# Designing a minibinder for an Aeromonas LuxR C-terminal-related transcriptional regulator

Target, the Aeromonas regulator: MLGHRYIGPAVKVLLANAGLAHHDNINPLTAKESEVVRLLASGMSVTQVADNLHRSVKTISTQKKSAMIRLGITSDSALFDYAKSSGLC

Starting binder: MSKADFELDDETWIYAYSLMNQELGDETDDEVVDILMSALAIAKEQGLDDEAAIELFKAELEKYKRKR

All structures and binding effects here come from computation rather than measurement.

## Design 1

What do D5S, Y17L, Q22E and D34S do to the starting binder?

Prediction: They underperform in silico. Neither sequence docks convincingly, so no contacts explain the difference. The starting binder remains the current lead.

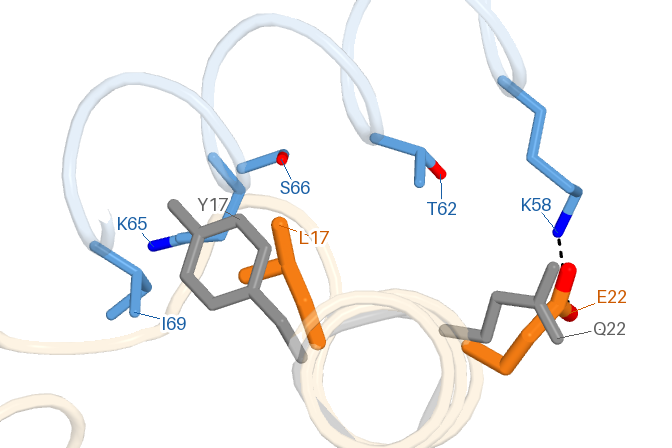
Y17L and Q22E with target K58, T62 and S66, showing old side chains in gray, new ones in orange and target residues in blue. In every panel, a dashed line is a polar contact in that particular model; the text counts only contacts that most of the models share.

## Design 2

What if helix 1 takes I14S and Y17S, and helix 2 takes D34E?

Prediction: The design comes out behind. Two large side chains become small and polar, but without a reliable pose the cause is unclear.

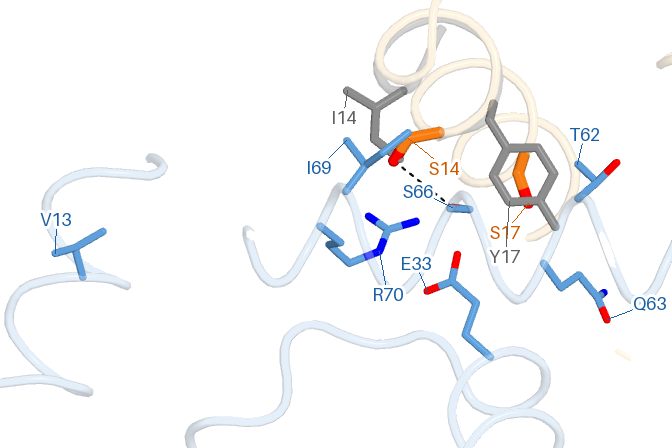
I14S and Y17S with target T62, S66, I69 and R70.

## Design 3

How do E7D, E11D, W13F and I14D fare?

Prediction: The modelled interaction gets weaker. Again there is no trustworthy placement to interpret, and the starting binder stays.

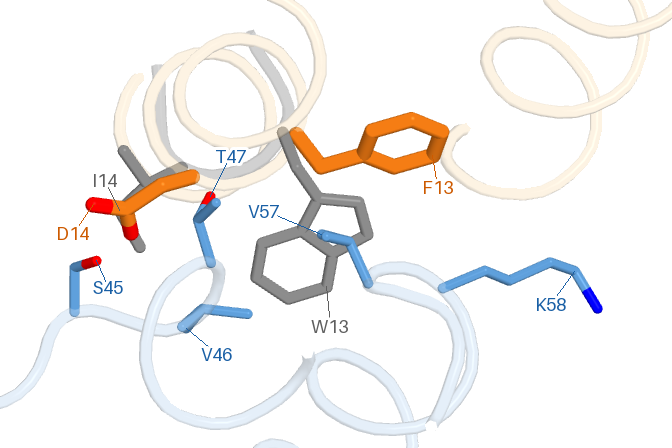
W13F and I14D with target V46, V57 and K58.

## Design 4

What happens with K3E and A4F in the opening loop, plus I14L and S18D in helix 1?

Prediction: This design outperforms the start and becomes the current lead.

A defined pose appears. Binder F4 rests against target K65, L14 nestles against target S66, I69 and R70, and D18 forms a salt bridge with that R70. E3 makes no lasting contact. Arginine offers both a greasy stem and a charged tip, so a leucine and an aspartate one helical turn apart plausibly suit it, though no single substitution can be credited.

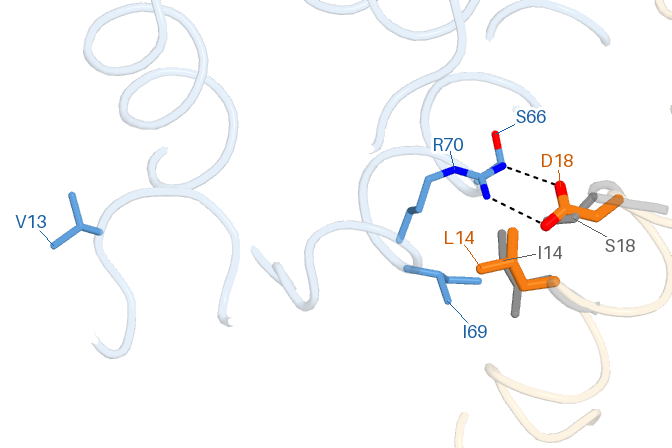
I14L and S18D with target S66, I69 and R70.

## Design 5

Now what about F4L, L14S, D18S and, in helix 2, D30E?

Prediction: The design falls far behind the current lead, and the pose dissolves.

Serines offer neither L14's nonpolar bulk nor D18's charge. Binder D30 had a salt bridge to target R55 and hydrogen bonds to S56 and T59, a network that glutamate's extra carbon may not fit.

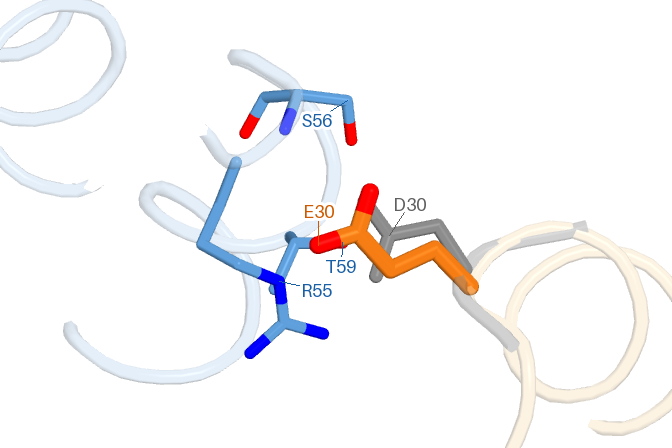
D30E with target R55, S56 and T59.

## Design 6

Where do the loop substitutions F4L, D5N and D26H take us?

Prediction: The modelled interaction weakens, so design 4 stays.

Binder L4 loses the contact F4 had with target K65, and position 5 remains uninvolved. H26 trades packing against target K32 for a backbone hydrogen bond. As the pose shifts, binder D30 gains packing on target R55 but loses its hydrogen bonds to the S56 side chain and T59, which may outweigh the gains.

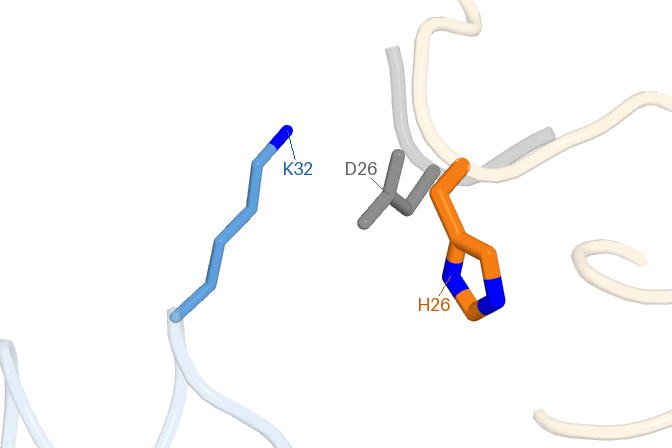
D26H with target K32.

## Design 7

What follows from D10G, L14A, D26Y and D34E?

Prediction: The set is very harmful, leaving no dependable pose.

Binder D10 and L14 both lay against target I69, and shrinking them probably uncovers that hydrophobic side chain. Glycine can also destabilize a helix. The other substitutions alter residues that met target K32 and K58.

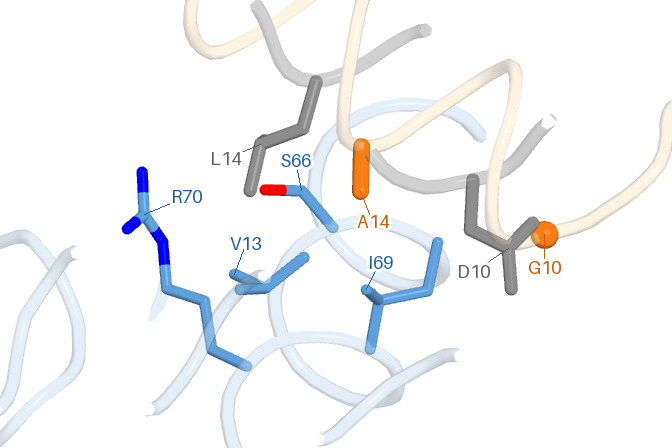
L14A and D10G with target S66, I69 and R70.

## Design 8

How does the binder respond to F4Q, L14T and Y17H?

Prediction: It underperforms badly and no longer docks clearly.

Binder F4 had covered target K65, L14 the patch around I69, and Y17 both T62 and S66. Each replacement is more polar, which likely suits these packing roles poorly.

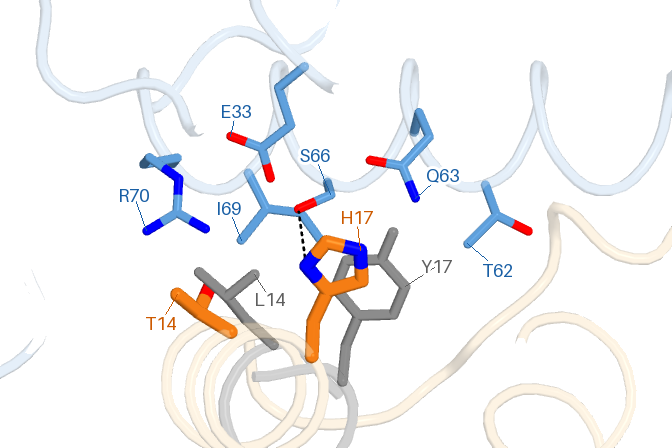
Y17H and L14T with target T62, S66, I69 and R70.

## Design 9

What is the effect of M1S, D10E, D29R and M37F?

Prediction: The design comes out ahead and takes over as the current lead.

In helix 2, binder F37 leans on target K58, where methionine had no stable contact. A flat ring can cover lysine's hydrocarbon stem. E10 keeps the contact with target I69, R29 only grazes target T59, and position 1 stays free.

The pose also moves. Binder W13 gains a hydrogen bond to target S66, and Y17 gains packing and a hydrogen bond with target E33, while D30 loses packing on target T59. The benefit may be shared among these changes.

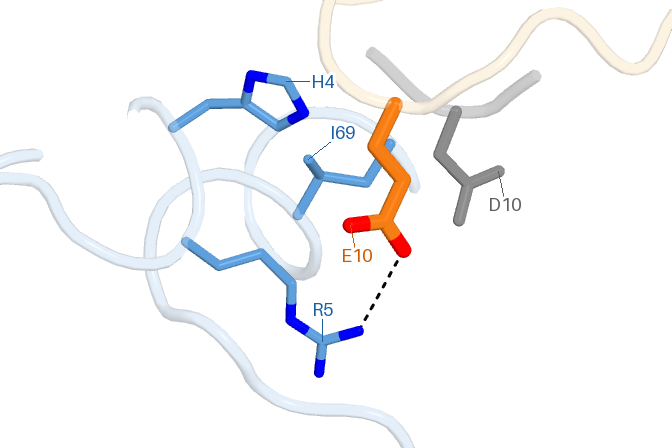
D10E with target H4, R5 and I69.

## Design 10

Suppose we make W13F, D18N, D26G and F37M?

Prediction: The modelled interaction gets much weaker, and the docking becomes uncertain.

Binder W13 spanned target T62, K65 and I69 while bonding to S66. Phenylalanine is smaller and lacks the ring NH. Asparagine cannot form D18's salt bridge to target R70, and the side chains that met target T30 and K58 change too.

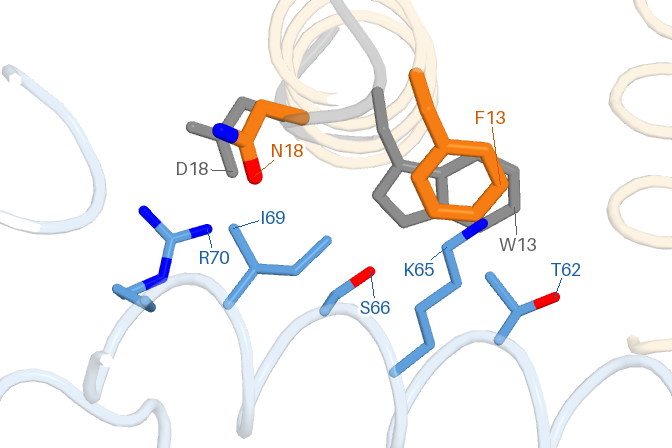
W13F and D18N with target T62, K65, S66, I69 and R70.

## Design 11

What do E10G, W13D and D26E bring?

Prediction: They underperform by a wide margin, with no settled pose.

Binder E10 and W13 both covered target I69, which glycine and a short charged aspartate are unlikely to do. The effect of lengthening D26, beside target T30, cannot be separated out.

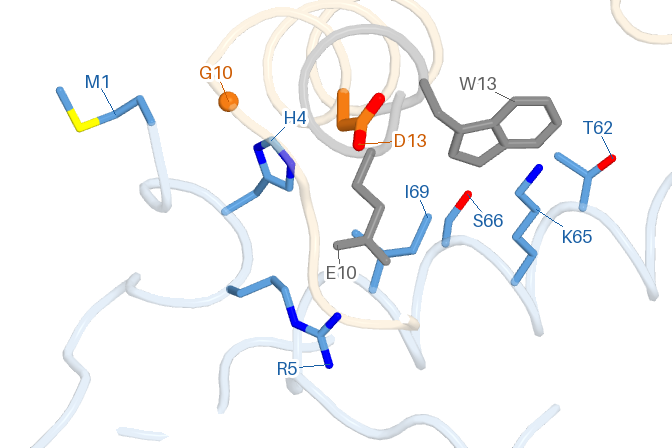
W13D and E10G with target T62, K65 and I69.

## Design 12

How do L14F, D18E and N21T, all in helix 1, compare?

Prediction: They come out far behind the current lead.

Binder F14 still meets target S66, I69 and R70, E18 keeps the salt bridge, and position 21 stays uninvolved. Elsewhere, D26 gains a hydrogen bond to the backbone of target K32, but W13 loses its bond to target S66 and Y17 leaves target E33 and Q63. Perhaps the larger side chains keep their own partners while displacing their neighbours.

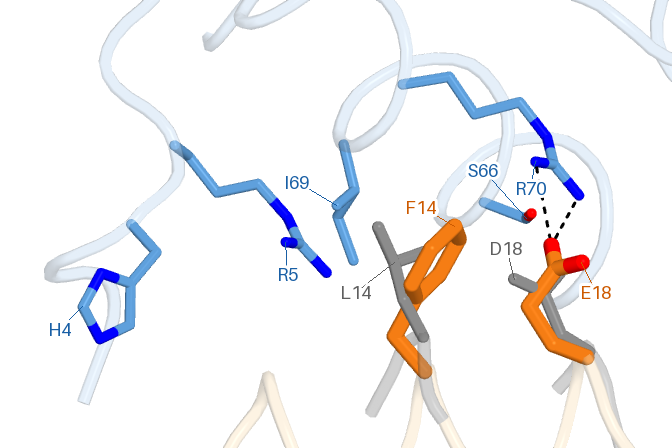
L14F and D18E with target S66, I69 and R70.

## Design 13

And if L14F comes with Y17K and D30E?

Prediction: The combination is strongly harmful, and no clear pose survives.

Binder Y17 lay across target E33, T62, Q63 and S66. Lysine might pair with that E33 but offers no broad ring. The other two substitutions enlarge residues that may already fit snugly.

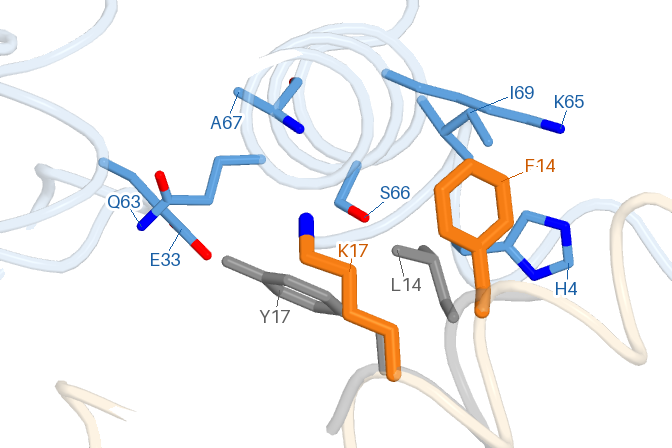
L14F and Y17K with target E33, Q63, S66 and I69.

## Design 14

What comes of E10H, E11L, Y17L and D34W?

Prediction: The design underperforms heavily, without a reliable placement.

Tryptophan removes the charge that paired binder D34 with target K58, and leucine lacks Y17's ring and hydroxyl. Either could matter, as could replacing E10 beside target I69. E11 had no persistent contact.

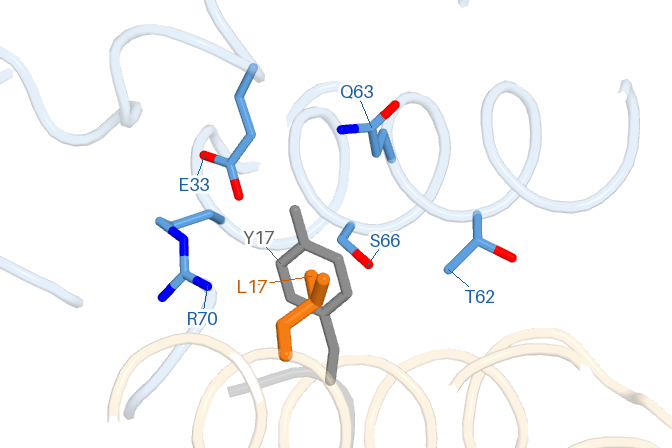
Y17L with target E33, T62, Q63 and S66.

## Design 15

How does the prediction move with E10K, L14A, E27K and F37Y?

Prediction: The modelled interaction weakens sharply and the pose is lost.

Binder E27 had a salt bridge with target R55, which lysine would repel. Alanine gives up most of L14's packing surface. These losses could mask any effect of reversing the charge at position 10 or adding a hydroxyl near target K58.

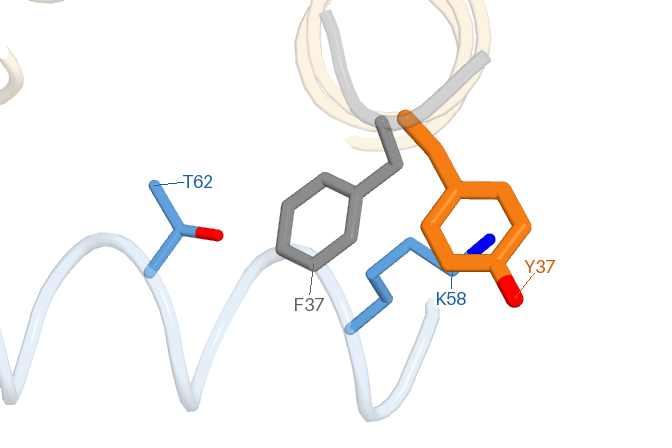
F37Y with target K58 and T62.

## Design 16

What should we expect from Y17I, D18E, E27K and D34E?

Prediction: This design lands far behind, with no convincing docking.

Binder positions 18 and 34 stay acidic, but longer side chains may misalign their salt bridges to target R70 and K58. Position 17 also loses its ring, and 27 again puts positive charge near target R55.

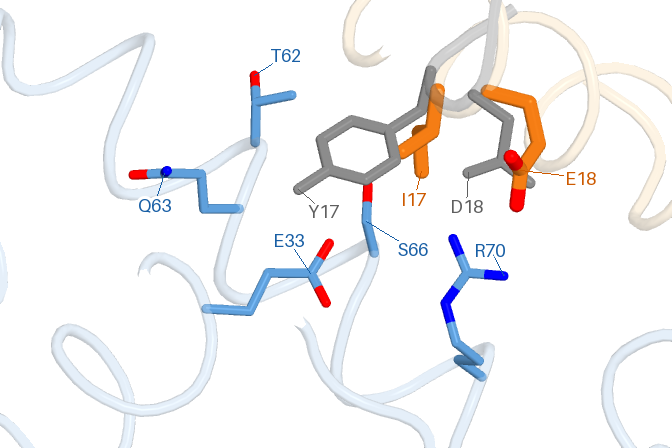
Y17I and D18E with target T62, Q63, S66 and R70.

## Design 17

What about E7M, W13D, D18L and F37V?

Prediction: They are very harmful, leaving the pose undefined and design 9 in place.

Binder E7 had no regular partner. The other substitutions remove W13's broad ring, D18's charge for target R70 and F37's ring against target K58, so several losses probably add up.

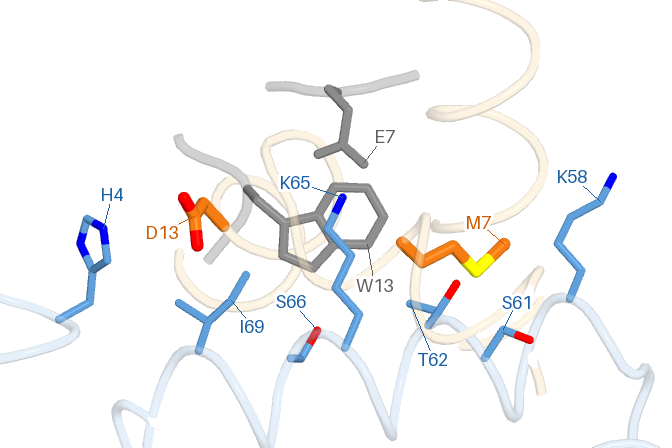
W13D and E7M with target T62, K65, S66 and I69.

## Design 18

What happens with R29D in a loop, V32R in helix 2 and L61I in helix 3?

Prediction: The design outperforms the current lead and replaces it.

None of the three new residues holds a target contact, so the effect seems indirect. The pose shifts, bringing binder S2 against target V57 and into a backbone-to-backbone hydrogen bond with K58, which F4 now also touches. Meanwhile, binder Y17 lets go of target E33, and binder V33 leaves K58.

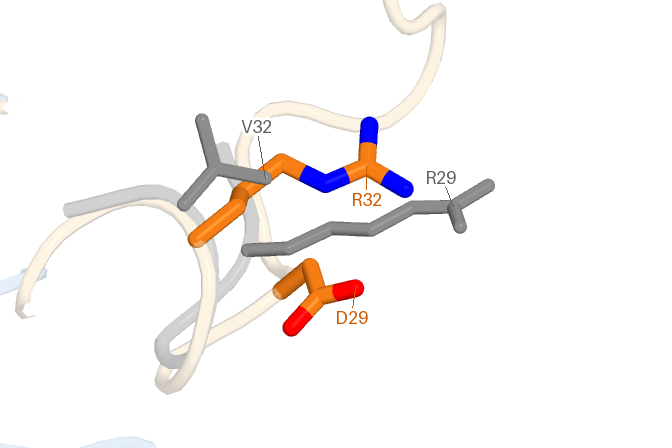
R29D and V32R, with no target residue near enough to draw.

## What the predictions favor

Design 18 is the best overall, far ahead of the start in silico, with a confidently predicted interface.

Final binder: SSEFDFELDEETWLYAYDLMNQELGDETDDERVDILFSALAIAKEQGLDDEAAIELFKAEIEKYKRKR

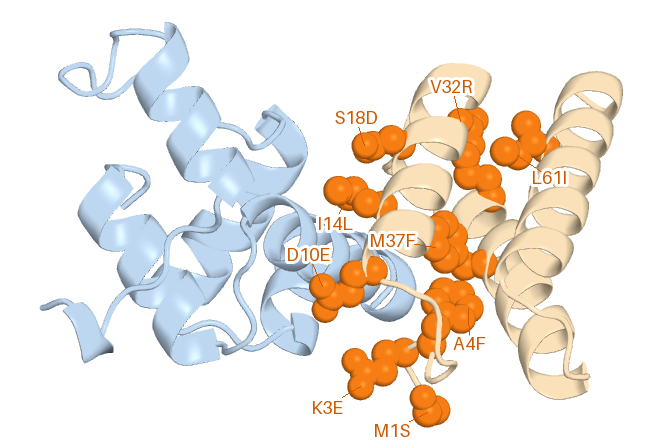
The final complex, with the target pale blue, the binder pale orange and side chains changed from the start as orange spheres.

Every substitution came in a group, so these preferences are inferences. The predictions favor a binder helix with large packing residues along the target's T62 to R70 stretch. That means tryptophan at binder position 13 to cover target I69 and bond to S66, leucine at 14, and tyrosine at 17 over target T62, Q63 and S66. Binder E10 adds cover for target I69.

Short acidic side chains carry the main polar contacts: binder D18 pairs with target R70, D34 with K58, and D30 hydrogen-bonds to S56 and T59. At the edges, binder F4 meets target K58, while V33 and F37 now meet T62. Binder S2 and E3 bond to target K58 and S61, and E27 and T28 rest on target K32.

The predictions argue against small or charged replacements at binder positions 13, 14 and 17, glycine at 10, phenylalanine at 14, and lysine at 27. Designs that lengthen the aspartates at 18, 30 or 34 also fall behind. Extra negative charge near target E33 deserves caution, since binder D18 and E27 already sit close to it.